The target was ribonuclease P protein component 4 from Candidatus Methanomethylophilaceae archaeon.

Target sequence: MSRRLPNATIHEIGADLIDKLLTMSEEAVRNGREDRARRYVEIAMAISGKTRVKMPKERKFCKNCHLPLMPGVTCTVRLSSHKVCMRCNVCGEVRRLPYIREQRT

Starting nanobody, numbered sequentially along the chain: DVQLVESGGGLVQPGGSLRLSCAASGDTSRILFMGWYRQAPGKQRELVATILSAFFAEYADSVKGRFTISRDNAKNTVYLQMNSLRPEDTAVYYCNAEMIDGSGSGVDYWGQGTLVTVSS

Predicted structure:
Amino acid sequence: MSRRLPNATIHEIGADLIDKLLTMSEEAVRNGREDRARRYVEIAMAISGKTRVKMPKERKFCKNCHLPLMPGVTCTVRLSSHKVCMRCNVCGEVRRLPYIREQRT
Amino acid sequence: DVQLVESGGGLVQPGGSLRLSCAASGDTSRILFMGWYRQAPGKQRELVATILSAFFAEYADSVKGRFTISRDNAKNTVYLQMNSLRPEDTAVYYCNAEMIDGSGSGVDYWGQGTLVTVSS
């Protein structure tokens, strides 16, 4: 017999699964399994929607092809005045992010 | 290590039903996905259905509405209920478990397969 879990516990389970899937996605890229890597990101996104757990801001992925963005592996990074530009090496999609230094101070 | 033992395959006429079972034993606490793949002669192994943590089920388009995956976490067992079977469903069906190893990589374990034949 199991007890009914509260929403906070479901949120914690969702966060744990998302973290595991994003880690597995990065390792799948390193092992040359890009199709598997995309699938893990896509499942993490589905869990995020169902559990209302937000995707971690620091774990970037391509919005077009869903590969994790890994500098020097799956993406090219360029710095401009106040933005970080990450270009996916597979599909060419570019993400432009604010320079994060201000958020840490 | 994880061991997977399938059962429930056989010969069935079109329109019939079968229920496949796969029991996992060993270090089952790290299993994240369990699922079913199939391989017809001369074809690549293809996904049929997966279930994540008993929470999210996904199906190949060709089996949606006919097949149902379920998971009994207390028994570490995954099931595939196959209804409205067609000759195209003829294949060896493999149980799969995917878990995270110590490096964070996904590691697949496979059963030996169970044959499903759908023929008049």

All structures and binding outcomes here came from computed predictions, and none was measured.

The binder was first changed by F55Y, in CDR2, with no net effect on predicted binding. The phenylalanine had rested against target K50, whereas the tyrosine lay on target I10 and I13. K50 instead formed a hydrogen bond with the backbone of binder A57 and a salt bridge with binder E58. The old and new arrangements were apparently worth about the same, and the starting design remained the template, the best design so far and the basis for the next variant.

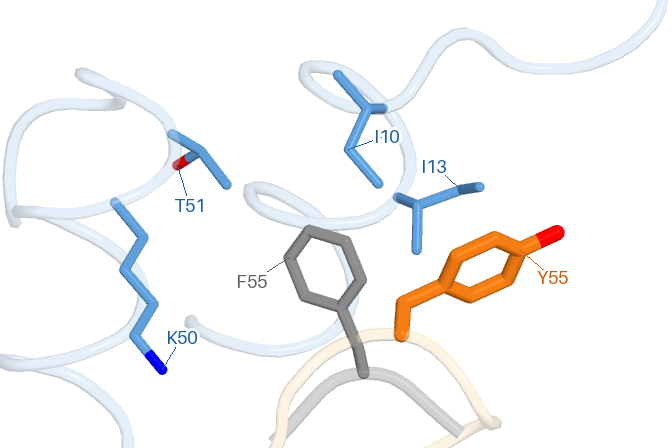
F55Y near target I10, I13, K50 and T51, with the old side chain in gray, the new one in orange and target residues in blue. Only one of the repeated predictions is pictured each time, with dashes for its possible hydrogen bonds; some don't hold up in repeat predictions, and the text doesn't count them.

Introducing G106L in CDR3 gave no shift in predicted binding. The glycine had only grazed target M24, R36 and Y40. Leucine reached target E27 and A28, and binder F33 gained contact with target M24. The added packing brought no evident benefit, so glycine stayed.

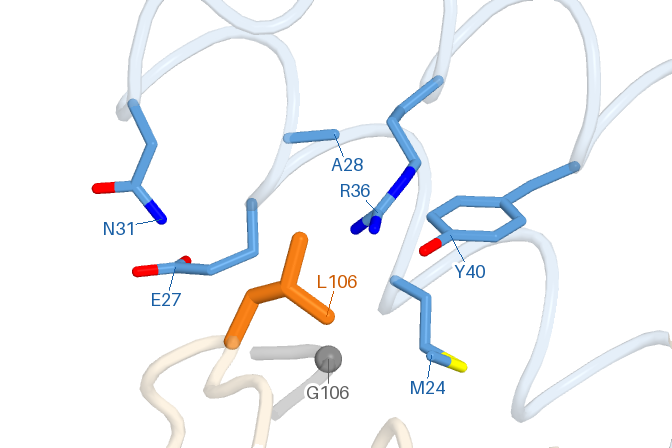
G106L near target M24, E27, A28, R36 and Y40.

In the computational screen, T50D/E98Y was predicted to weaken binding. Binder T50, in CDR2, had lightly brushed target R39, while E98, in CDR3, had formed a salt bridge with target R36 and both hydrogen-bonded to and packed against target Y40. The variant could not be placed reliably on the target. Losing the charge at 98 was a plausible cause, but the two replacements were not tested separately. Both were dropped.

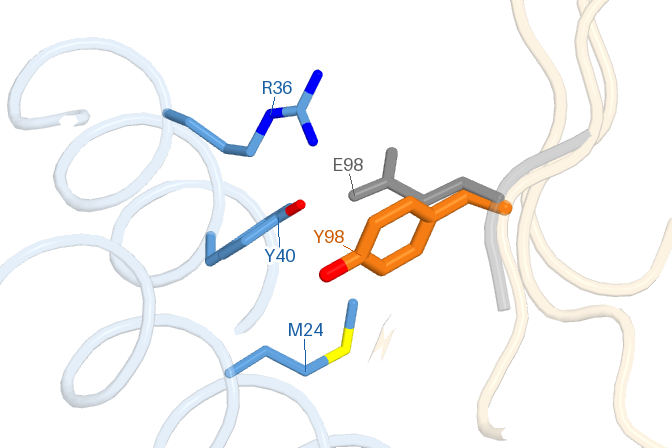
E98Y laid onto the earlier design's pose, near target M24, R36 and Y40.

The binder was next changed by I100Y, in CDR3, and what followed was an enhancement of predicted binding. Both residues packed against target K20 and M24, so the list of partners did not explain the gain. A broad aromatic ring may have covered the methionine and the hydrocarbon stretch of the lysine better than isoleucine could. This variant became the template.

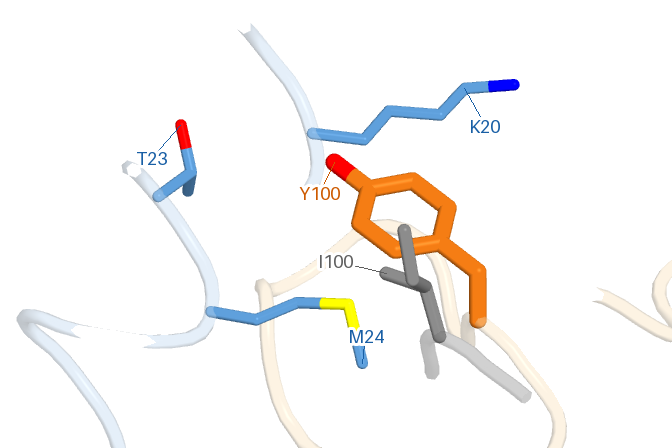
I100Y near target K20, T23 and M24.

With S53D/S105A came no shift in expected binding. In CDR2, binder S53 had skimmed target L17, and the aspartate likewise only skimmed I13 and L17. In CDR3, binder S105 had been at the fringe of target E27, while alanine settled against A28. These modest changes suggested that neither side chain was an anchor, and both serines were retained.

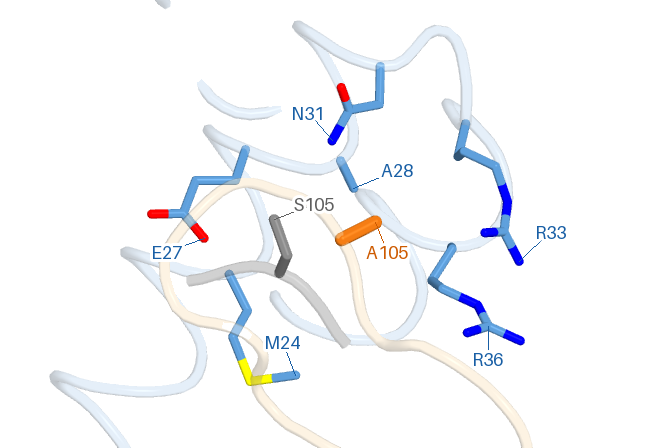
S105A near target M24, E27, A28 and N31.

E98D was predicted to weaken binding. In the template, the binder's glutamate formed salt bridges with target R36 and R39 and a hydrogen bond with target Y40. With aspartate, no dependable binding arrangement emerged. Aspartate keeps the charge but is one methylene shorter, so the site probably needed reach as well as charge. That reading also fitted the earlier variant with an uncharged tyrosine here. E98 stayed.

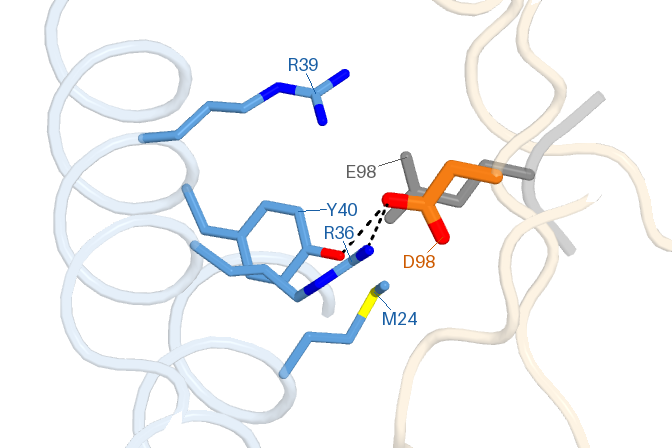
E98D near target M24, R36, R39 and Y40.

Changing the binder by F33I, in CDR1, enhanced predicted binding. Phenylalanine had packed against target L21, Y40 and I43, and isoleucine kept only Y40. However, binder L52 now took over L21 and I43, and binder L32 gained target K20. The smaller side chain may have let its neighbors settle closer to the helices, showing how a residue can lose contacts while the interface benefits. F33I joined I100Y in the template.

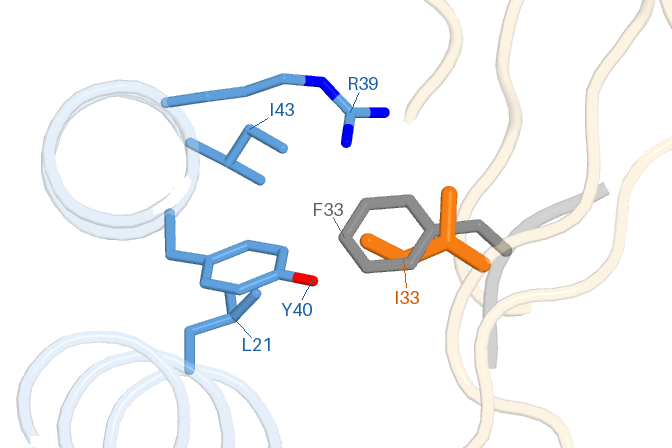
F33I near target L21, R39, Y40 and I43.

Introducing F55I/E58Q in CDR2 brought an improvement in predicted binding. Binder position 55 moved from target I10 to I13, pairing two aliphatic side chains. Position 58 gave up a salt bridge with target K50 and, as a neutral glutamine, lay against target I43. Binder E98 also gained packing on target Y40. A closer fit to the hydrophobic surface may have outweighed the lost ion pair, though neither replacement could be credited alone. Both entered the template.

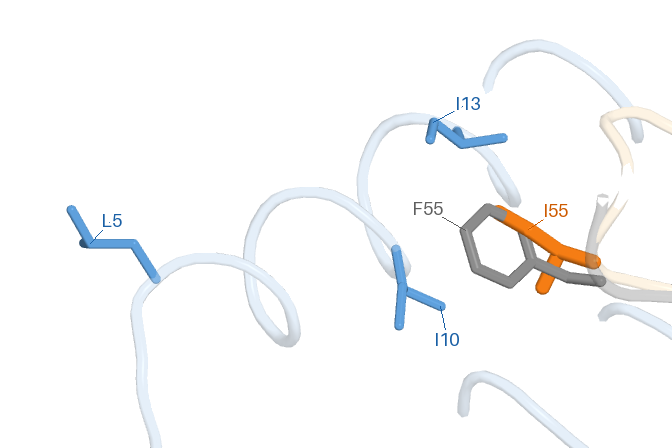
F55I near target L5, I10 and I13.

The screen predicted that L52T would leave binding unchanged. This CDR2 leucine had covered target L17, L21 and I43, whereas the smaller, more polar threonine met L17 and I47. Binder S53 gained packing on L17, but binder Q58 left I43 and binder E98 lost its salt bridge with target R36. The contacts did not make clear why those losses were tolerated. Leucine was kept.

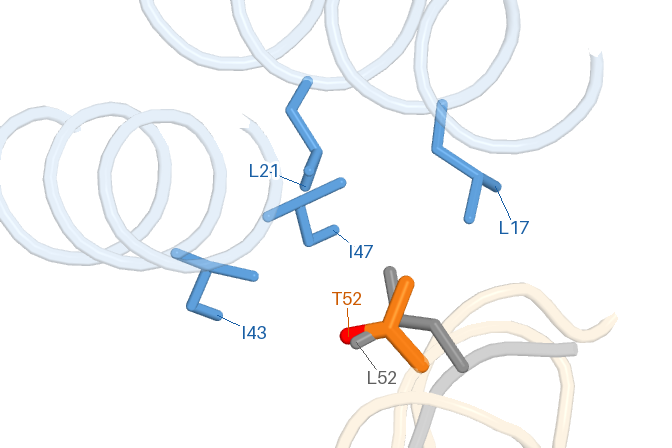
L52T near target L17, L21, I43 and I47.

The binder was then changed by S105R, with no net effect on modelled binding. Serine had hardly reached target E27. Arginine packed against it, but no salt bridge appeared despite the opposite charges, and binder E98 lost its packing on target Y40. Placing a positive residue beside an acidic one was evidently not enough, and the template stood.

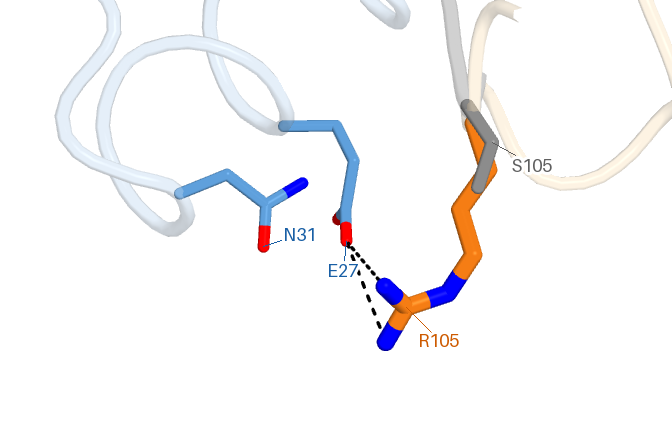
S105R near target E27 and N31.

Introducing S53G produced a steep decline in predicted binding. The binder's serine had only brushed target I13 and L17, and glycine made no lasting contact. The losses lay elsewhere: binder L32, L52 and I55 parted from target K20, I43 and I13, respectively, although binder Y37 gained a hydrogen bond to target R39. Since aspartate had been tolerated here alongside S105A, the likely problem was glycine's flexibility, which could unsettle CDR2. Serine remained.

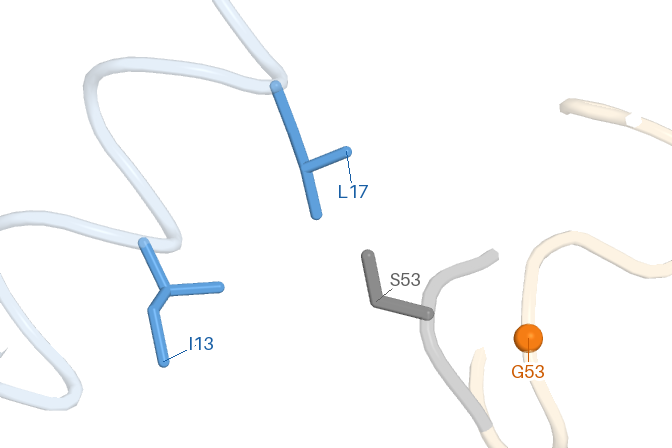
S53G near target I13 and L17.

G106V was predicted to leave binding unchanged. In this template, the backbone of binder G106 hydrogen-bonded to target R36. Valine instead packed against target M24, R36 and Y40. Nonpolar contact seemed to make up for the hydrogen bond without surpassing it, and the replacement was not adopted.

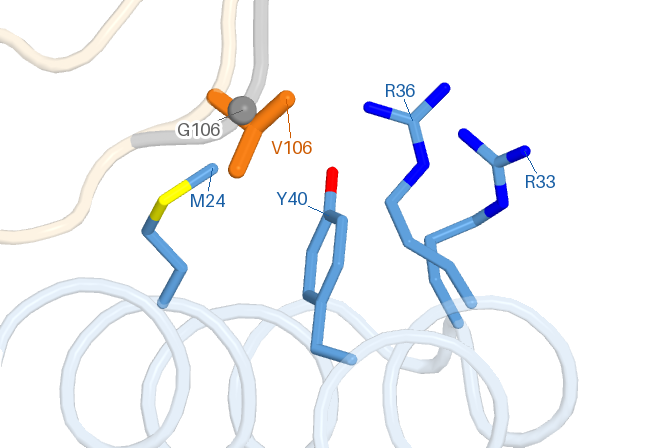
G106V near target M24, R33, R36 and Y40.

When the binder was changed by A57P, in CDR2, an impairment of predicted binding followed. Alanine and proline both made only glancing contact with target K50, but neighboring binder Q58 lost its packing on target I43. Proline restricts the backbone and removes its amide hydrogen, which may have distorted this end of the loop. The template kept alanine.

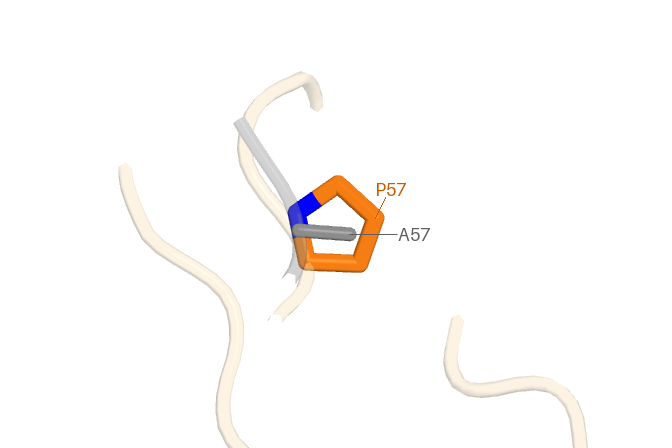
Close-up of A57P, with no target residue near enough to be drawn.

Introducing S53G/S103G led to a large decline in expected binding. Binder position 53 again lost its light touch on target I13 and L17. In CDR3, binder S103 had grazed target T23 and E27, and glycine grazed only E27. Binder I55 picked up target L5. S53G alone had already caused a large predicted drop, so it could account for this one, leaving the effect of S103G uncertain. Neither was carried forward.

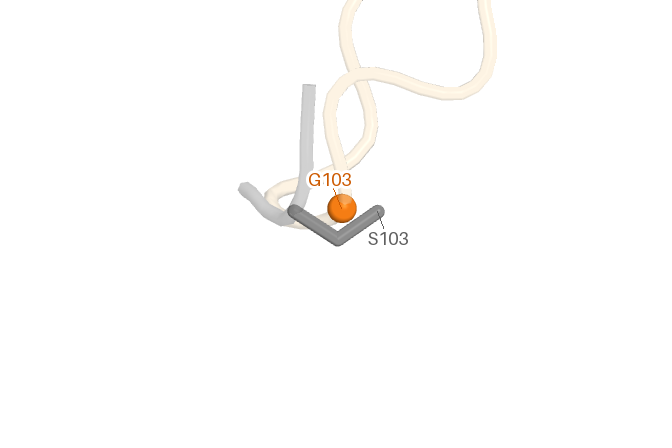
Close-up of S103G, with no target residue near enough to be drawn.

In the screen, F56L was predicted to weaken binding severely. This CDR2 phenylalanine had nestled among target I10, G14, L17, I47 and T51, while leucine met only A46 and I47. Binder L32 shifted from target K20 to L21, binder L52 shifted from target I43 to I47, and binder I33 lost target Y40. A glycine in a helix leaves a hollow that a flat ring can fill, and F56 probably anchored the binder in this way over target G14. Leucine, though also hydrophobic, seemed unable to substitute, and F56 stayed.

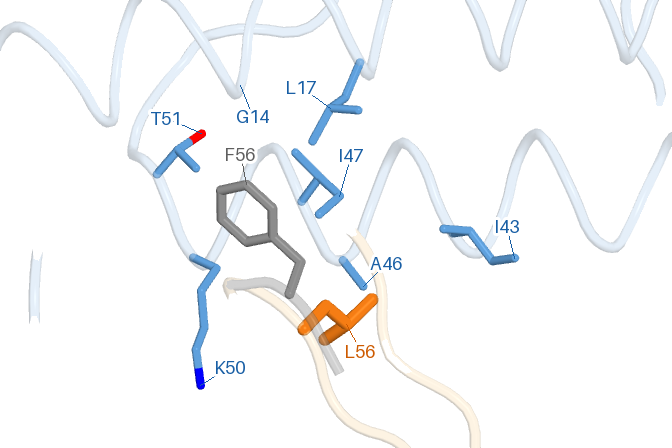
F56L near target G14, L17, A46, I47 and T51.

The binder was changed by G106I, and no net effect on predicted binding followed. Glycine's backbone hydrogen bond to target R36 gave way to isoleucine packing on target A28 and R36, and binder E98 added packing on R36. As with leucine and valine, the position appeared to accept bulk without rewarding it. The template was unchanged.

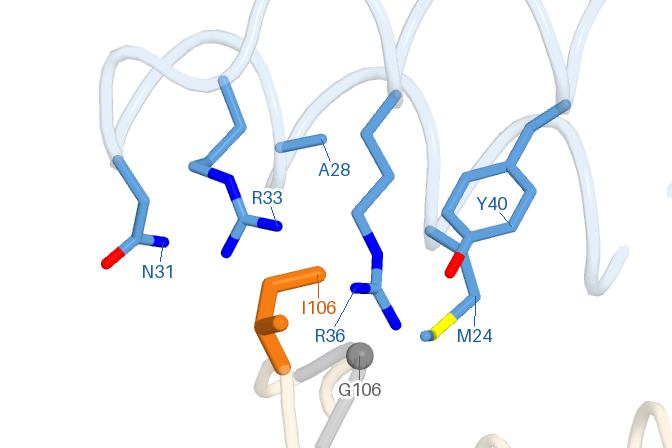
G106I near target M24, A28, R36 and Y40.

The best design overall carried F33I/F55I/E58Q/I100Y. It was predicted to bind far better than the starting nanobody, and its modelled interface was well defined.

Final sequence: DVQLVESGGGLVQPGGSLRLSCAASGDTSRILIMGWYRQAPGKQRELVATILSAIFAQYADSVKGRFTISRDNAKNTVYLQMNSLRPEDTAVYYCNAEMYDGSGSGVDYWGQGTLVTVSS

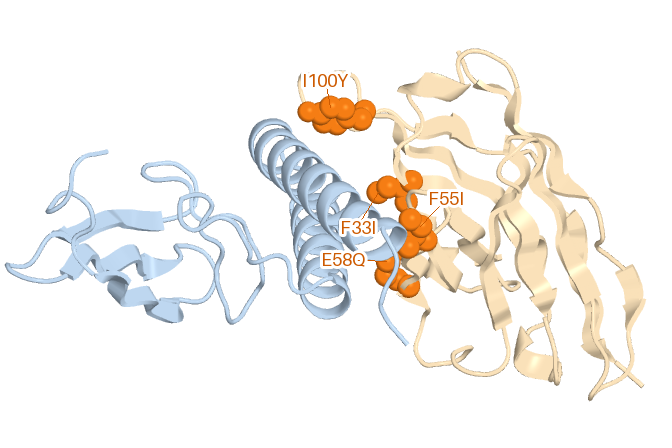
The final complex, with the target in pale blue, the binder in pale orange and the side chains that differ from the start as orange spheres.

Taken together, the predictions favored a binder that covered the target's hydrophobic helical face and paired with its nearby arginines. The key binder residues were an aromatic F56, set among target I10, G14, L17, I47 and T51, and a long, acidic E98, reaching target R36, R39 and Y40. Binder D108 also formed a salt bridge with R36. Target K20 and M24, contacted by binder L32, suited tyrosine better than isoleucine at binder position 100, while position 33 did better with isoleucine than phenylalanine beside target Y40. Binder I55 and Q58 were favored as a pair, against target I13 and I43. Binder L52 covered target L17, L21 and I43, though threonine was tolerated there.

The predictions argued against shortening binder E98, trading the ring of F56 for leucine, or altering the CDR2 backbone with glycine at 53 or proline at 57. Larger side chains at binder positions 105 and 106 made new contacts but offered no predicted gain.